Biochemist: The target is a putative TrmH-family RNA methyltransferase from Carsonella ruddii, possibly just one domain of it. The site spans helices, strands and loops, mixing hydrophobic side chains with many lysines.

Target sequence: MFFLNKFFFLKILNKKKISFKKKFFVVLYFLTNYGNILSCIRTCFIFNIYCIIKKKINESFINFNNFLKINKIYFFLKNNKKNYLLISLSINSFLSILNFNLKKKTIILIGNEKKSLNKKFFLLSDIILKIKTYCKKSLNVNVVNGICLFKLLKYDL

Starting binder, a 66-residue minibinder: DDDDDDDDELDEKLDSIDDFLSSKAFKKLLSKVSKYYRKKLRDLYGKNGERFFELNIKLLDALFKQ

Predicted structure:
């Protein structure tokens, strides 16, 4: 039975995350695939970052504990805009993530793009970035997550 | 604040209403919030913040003209 070693490993990794809990959050909004949710949470865990997921997500399938469940994600984002820079992503943005550096505590919204919901979240966002690619095909959501974490968690230049 | 209406069921209602009002109401909402976003980005990024604001507004305008 290997569940003790897995639990001990998770506890050790969670202790390492305290320094990042307040500075950078990833919001996984409206994900329809538990595999994508798990991979995004795992990637955030490796980068020492907390995830925010919808309250209705069944966490019994999630092996990591670097997440908070929130019911009203839109209002959570709206209520935290004073203290955090809210970033969302669009392939149609005129701003590349490569040309952007963090200056403030940040929340990045990563997730599915239903047209109506995406519009209200784009309006709510302080800045909308793109990941510049060779073609217009979309990246897997966890690839987007990894690129964003790697680029944005760089220190101020 | 414990209202579960923010979940998929409420989102479906808002999507229907949001689509109906999106182009009509978006201009009013954009004009109200644009001053806030401009100031926030300029305070954080200076002249670059002004450019970030202009490019974001260009994107939002394009989204509602489709």
């Amino acid at each position: 039975m290997f569940f003790l070693n897995k639990f001990f490993f998770l506890k050790i990794l969670n202790k390492k995350k305290i320094s990042f809990k307040k500075k950078f959050f990833v919001v996984l909004y409206f994900l329809t695939n538990y595999g994508n949710i798990l991979s995004c949470i795992r990637t955030c865990f490796i980068f020492n970052i907390y995830c925010i997921i919808k309250k209705k997500i069944n966490e019994s399938f999630i092996n990591f504990n670097n997440f908070l469940k929130i019911n009203k994600i839109y209002f959570f984002l709206k209520n935290n805009k004073k203290n955090y820079l809210l970033i969302s992503l669009s392939i149609n943005s005129f701003l590349s993530i490569l040309n952007f550096n963090l200056k403030k505590k940040t929340i990045i919204l990563i997730g599915n793009e239903k047209k109506s919901l995406n519009k209200k979240f784009f309006l709510l966002s302080d800045i909308i970035l793109k990941i510049k690619t060779y073609c217009k095909k979309s990246l897997n959501v966890n690839v987007v997550n990894g690129i964003c974490l790697f680029k944005l968690l760089k220190y101020d230049l | 604040d414990d209202d579960d209406d923010d979940d998929d069921e409420l989102d479906e209602k808002l999507d229907s209403i949001d689509d109906f009002l999106s182009s009509k109401a978006f201009k009013k909402l954009l004009s109200k919030v644009s001053k806030y976003y401009r100031k926030k980005l300029r305070d954080l990024y200076g002249k670059n913040g002004e450019r970030f604001f202009e490019l974001n507004i260009k994107l939002l305008d394009a989204l509602f003209k489709q």

Structural biologist: Every structure and outcome here is computed, not measured at the bench. All mutations are in the binder, and each variant is compared with the incumbent, the best design so far.

Biochemist: What's the verdict on D19N with L30I?

Structural biologist: Unfavourable, with weaker predicted binding. Loop residue 19 makes no lasting contact in either form, and residue 30, in helix 2, grazes target Leu123 as leucine or isoleucine. The contacts don't explain the decline, and the starting design stays.

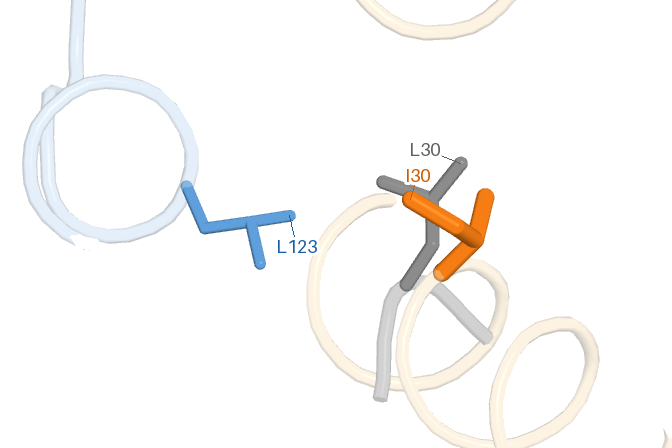
L30I beside target Leu123, with the old side chain gray, the new one orange and target residues blue. In every panel, a dashed line is a polar contact in that particular model; a bond that most other predictions lack is treated as absent in the text.

Biochemist: I'm worried D11E with N56T might wreck binding. Should I be?

Structural biologist: Yes, predicted binding is far worse, with no reliable placement of the binder. In the incumbent, Asp11 in helix 1 forms salt bridges with target Lys54 and Lys120, while Asn56 in helix 3 hydrogen-bonds to the backbone of target Asp126 and Ile128. Shorter, branched threonine may not reach that backbone, but either mutation could be responsible.

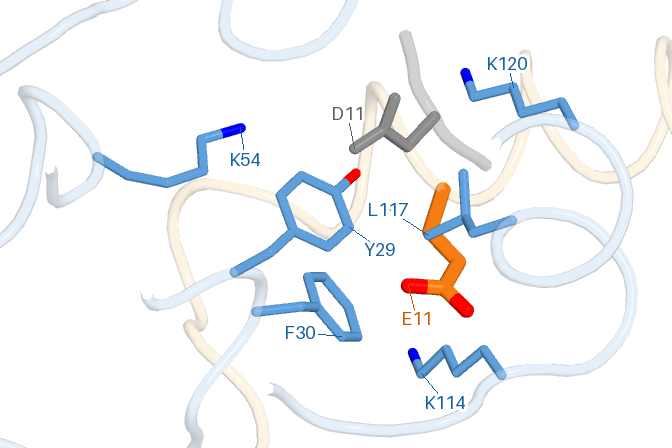
D11E laid onto the earlier pose, near target Tyr29, Lys54, Leu117 and Lys120.

Biochemist: Which direction does binding move with F20E?

Structural biologist: Upward, in the prediction, making this the incumbent. Neither side chain at this loop position holds onto the target, but binder Asp15 gains a salt bridge to target Lys120. Extra negative charge may suit this lysine-rich surface indirectly.

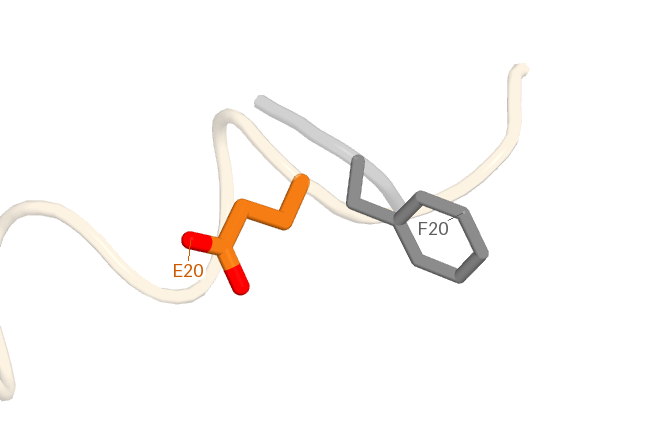
F20E, with no target residue close enough to draw.

Biochemist: True or false: relative to the incumbent, L55K favors binding.

Structural biologist: False; predicted binding is about the same, so the incumbent stays. Lysine in helix 3 lies against target Phe94 and Leu95, as leucine does. Its long hydrocarbon stem probably substitutes for leucine.

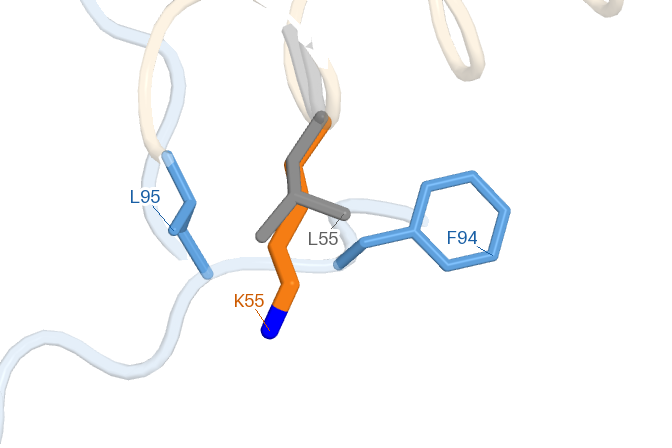
L55K against target Phe94 and Leu95.

Biochemist: What's the verdict on D11Q, I17E and L59F together?

Structural biologist: Favourable: predicted binding improves, and all are carried forward. Phe59, in helix 3, keeps leucine's contacts with target Asn92, Ser93, Phe94 and Ile128, and also reaches Ser90 and Phe122. Gln11 gives up aspartate's hydrogen bond to target Tyr29, and loop residue 17 stays unengaged. The larger ring plausibly fills the space better, though its contribution isn't isolated.

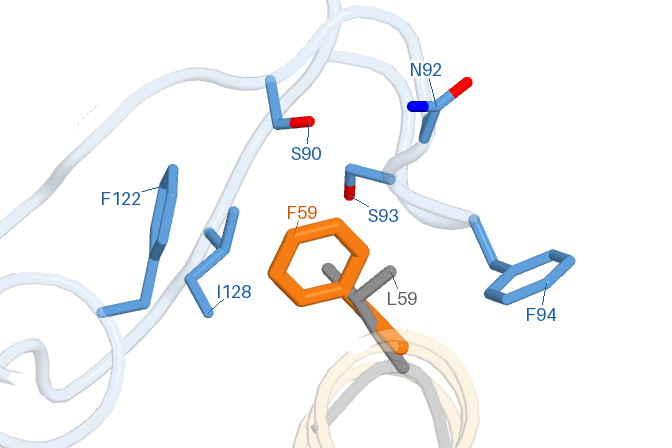
L59F among target Ser90, Asn92, Ser93, Phe94, Phe122 and Ile128.

Biochemist: Should I worry that F59Q with L63E might wreck binding?

Structural biologist: Yes, it is predicted to worsen greatly. Both new helix 3 side chains hydrogen-bond to target Ser90, but both lose touch with target Phe122, and residue 63 also leaves target Lys119. Polar bonds apparently make a poor exchange for that hydrophobic packing.

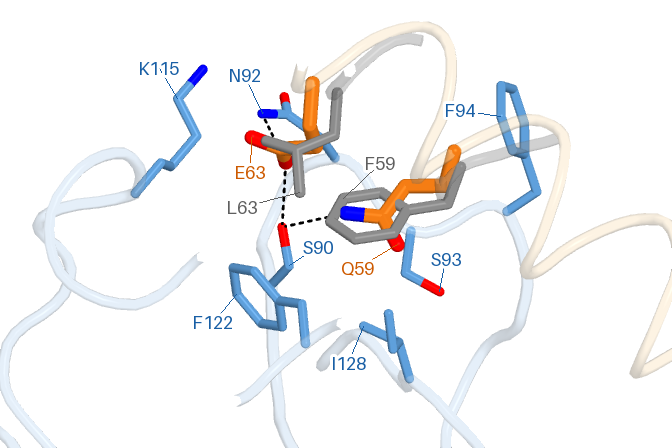
F59Q and L63E near target Ser90, Phe94, Phe122 and Ile128.

Biochemist: Which way does binding go with L30M and L55F?

Structural biologist: Downward, as modelled. The incumbent's Leu30 rests on target Leu123, whereas methionine only brushes it. Phe55 retains the contacts with target Phe94 and Leu95. Looser packing at position 30 is a possible cause, though the bulkier ring at 55 could contribute.

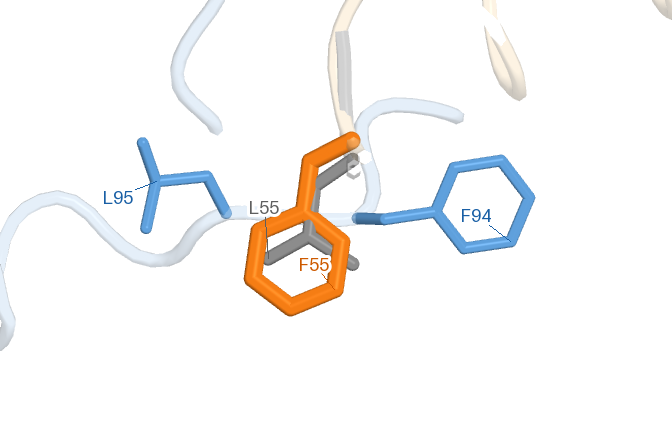
L55F beside target Phe94 and Leu95.

Biochemist: True or false: combining L30I, F52Y and F59H favors binding.

Structural biologist: False; predicted binding is far weaker. Ile30 loosens its hold on target Leu123. Tyr52, in helix 3, adds a hydrogen bond to the backbone of target Asn99 but loses target Ile127. His59, like glutamine, bonds to target Ser90 and misses Phe122, again suggesting that this spot prefers a nonpolar side chain.

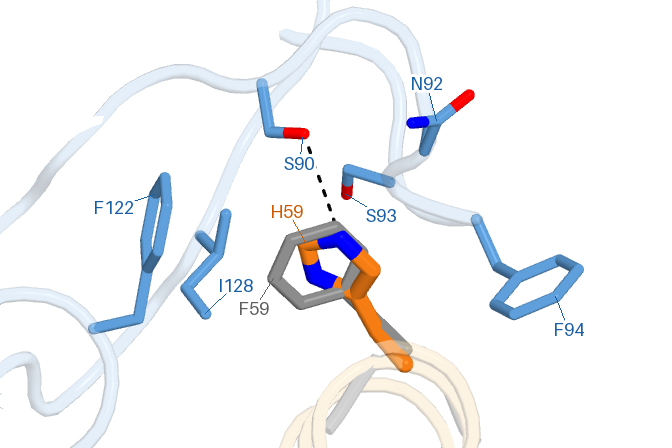
F59H among target Ser90, Phe94, Phe122 and Ile128.

Biochemist: What's the verdict on S16D?

Structural biologist: Neutral, with predicted binding essentially unchanged. The loop serine's hydrogen bond to target Asn118 gives way to a glancing contact with target Lys120, and the binder repositions. That bond seems dispensable, but the incumbent stays.

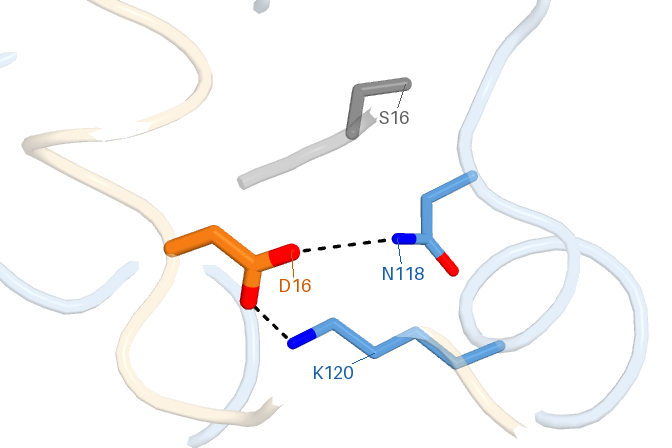
S16D near target Asn118 and Lys120, with the old binder laid onto the new pose.

Biochemist: I'm worried about D8K, E9D and K40M together. Should I be?

Structural biologist: Yes, binding is predicted to worsen. Residues 8 and 9, in helix 1, stay unengaged. Lys40, in helix 2, hydrogen-bonds to the backbone of target Lys81 and Tyr84 and forms a salt bridge with target Asp126. Methionine touches target Leu85 and Asp126 but cannot supply those polar links, and the binder moves. Losing them plausibly hurts, as might the reduced acidity from D8K.

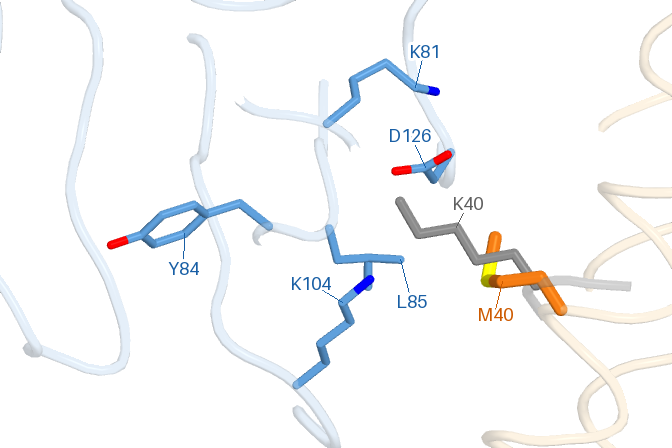
K40M near target Lys81, Tyr84, Leu85 and Asp126.

Biochemist: Where does binding head with D4Y, D5A and Y37W?

Structural biologist: Downward, by prediction. In helix 1, residue 4 swaps a faint contact with target Asn71 for packing against target Thr32, while residue 5 stays free. In helix 2, Trp37 still meets target Leu123 but loses tyrosine's contact with target Lys81 and its hydrogen bonds to the Leu123 and Leu124 backbone. Tryptophan's donor may be badly placed, although removing acidic residues could also matter.

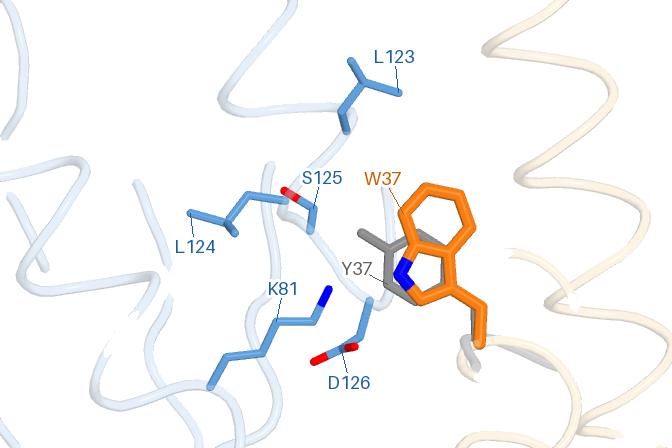
Y37W beside target Lys81, Leu123, Leu124 and Asp126.

Biochemist: True or false: Y36E with K40H favors binding.

Structural biologist: False; the pair is predicted to disfavor it. Glu36, in helix 2, drops tyrosine's light contacts with target Lys81, Lys82 and Asp126. His40 loses lysine's backbone hydrogen bonds and salt bridge, and the binder settles differently. Histidine is probably too short and too weakly charged to replace lysine.

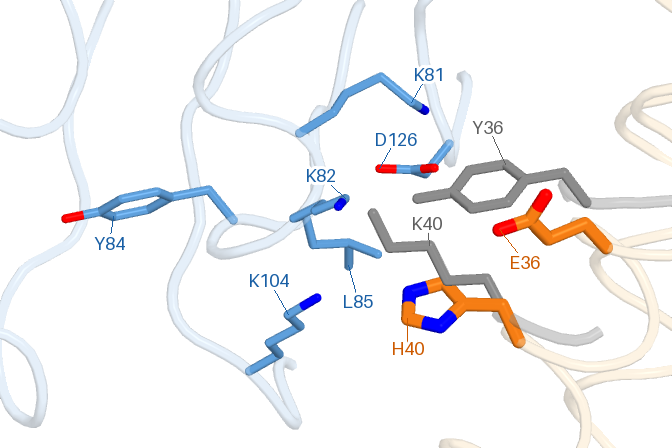
K40H and Y36E near target Lys81, Lys82, Tyr84 and Asp126.

Biochemist: What's the verdict on Y37R with F64V?

Structural biologist: Favourable: predicted binding improves, giving a new incumbent. Arg37 preserves the hydrogen bonds to the backbone of target Leu123 and Leu124 and adds a salt bridge with target Asp126. Val64, in helix 3, gives up a marginal contact with target Lys119. As the binder adjusts, its Leu60 meets target Leu123. Arginine's combination of donors and charge is the likelier explanation, though it isn't tested alone.

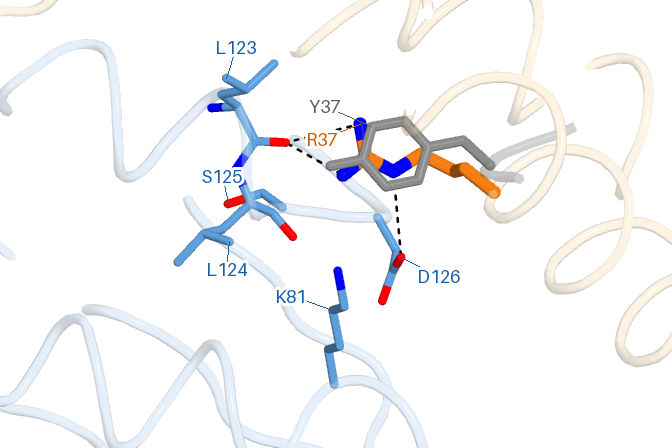
Y37R beside target Leu123, Leu124 and Asp126.

Biochemist: Might L14I with S16D wreck binding?

Structural biologist: No, the pair seems to leave predicted binding alone. Residue 14, in helix 1, and residue 16 both lose backbone hydrogen bonds to target Lys120, while Asp16 finds a salt bridge with target Lys54 in an altered pose. These changes may offset each other, and the incumbent stays.

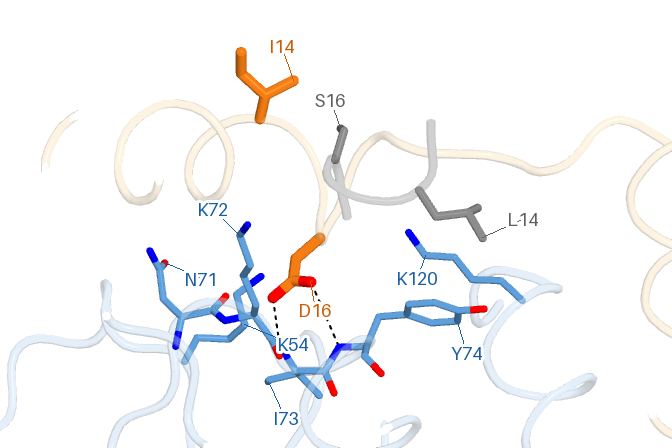
S16D and L14I near target Lys54, Tyr74 and Lys120.

Biochemist: Which direction does binding move with D15A, L21P and F52Y?

Structural biologist: Nowhere; the prediction stays flat, so none is kept. Residue 15, in helix 1, is unengaged either way, and loop residue 21 still leans on target Lys120. Tyr52 bonds to the backbone of target Asn99, this time retaining target Ile127 alongside Leu95 and Phe100. Its hydroxyl looks tolerable, without evident benefit.

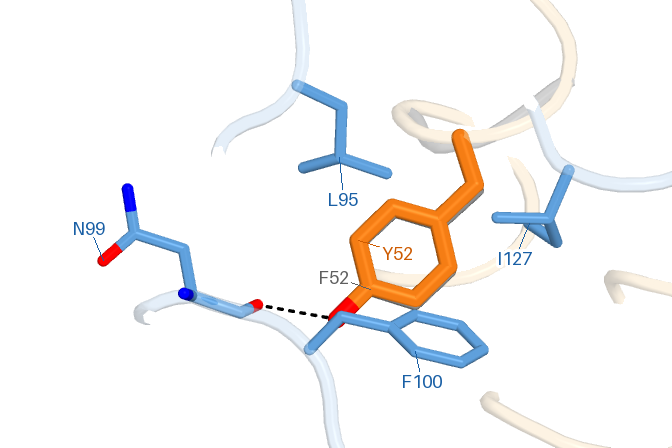
F52Y among target Leu95, Asn99, Phe100 and Ile127.

Biochemist: True or false: L30Q with K40R favors binding.

Structural biologist: False; predicted binding weakens. Gln30 still touches target Leu123, but puts a polar amide against a hydrocarbon. Arg40 keeps lysine's backbone bonds and salt bridge, yet loses target Leu85 and approaches the like charge of target Lys104. Either mismatch could be responsible.

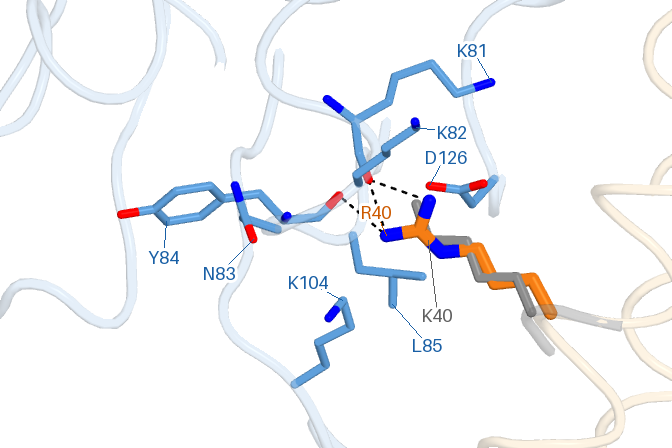
K40R near target Lys81, Tyr84, Leu85, Lys104 and Asp126.

Biochemist: What's the verdict on L14I with L44I?

Structural biologist: Neutral; predicted binding holds steady, as does the incumbent. Ile14 keeps its backbone bond to target Lys120 and adds contact with target Tyr74. Ile44, in helix 2, lies against target Lys104 just as leucine does. Both positions seem to accept either isomer.

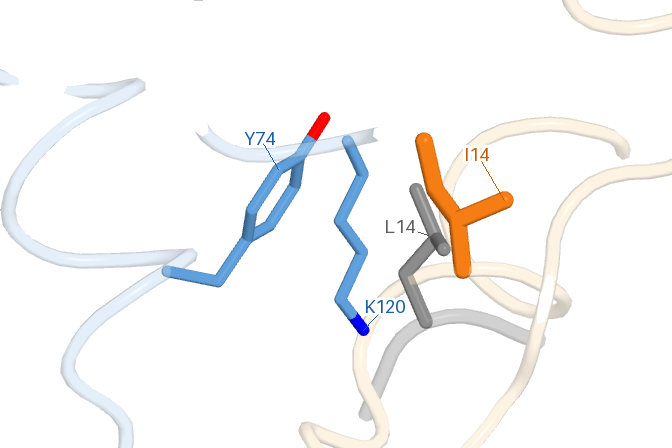
L14I beside target Tyr74 and Lys120.

Biochemist: Which design comes out best overall?

Structural biologist: The one carrying D11Q, I17E, F20E, Y37R, L59F and F64V. Its predicted binding is far better than the start's, and its interface is modelled with confidence.

Final sequence: DDDDDDDDELQEKLDSEDDELSSKAFKKLLSKVSKYRRKKLRDLYGKNGERFFELNIKFLDALVKQ

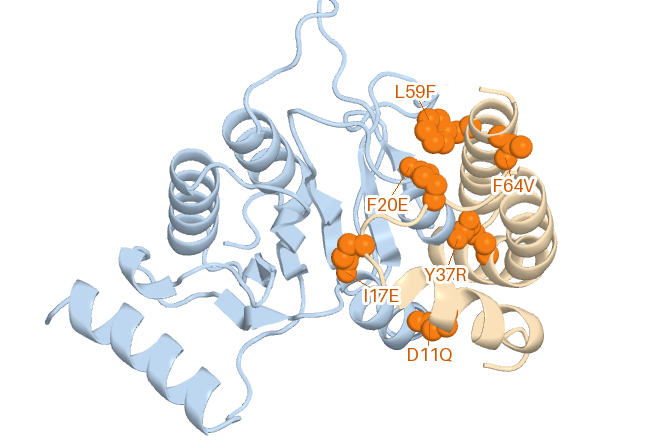
The final complex, with the target pale blue, the binder pale orange and side chains differing from the start as orange spheres.

Biochemist: So what does this target want from a binder?

Structural biologist: The predictions favor hydrophobic packing from helix 3 and polar anchors from helix 2, though most evidence comes from combined mutations. Binder Phe59 and Leu63, with Leu60, cover target Phe122. Binder Phe52 meets target Leu95, Phe100 and Ile127, and leucine at 30 suits target Leu123.

Around target Asp126, they favor long, positive hydrogen-bond donors that also reach the target's backbone: arginine at binder position 37 and lysine at 40. Binder Asn56 and Tyr45 bond to that backbone too and are worth preserving, although Tyr45 is never varied. Glutamate is preferred to phenylalanine at loop position 20, while 14, 16, 44 and 55 allow some latitude.

The predictions argue against polar replacements at 59 and 63, tryptophan at 37, and replacing Leu30 or Lys40. Above all, they discourage trading hydrophobic contact with target Phe122 for a hydrogen bond to target Ser90.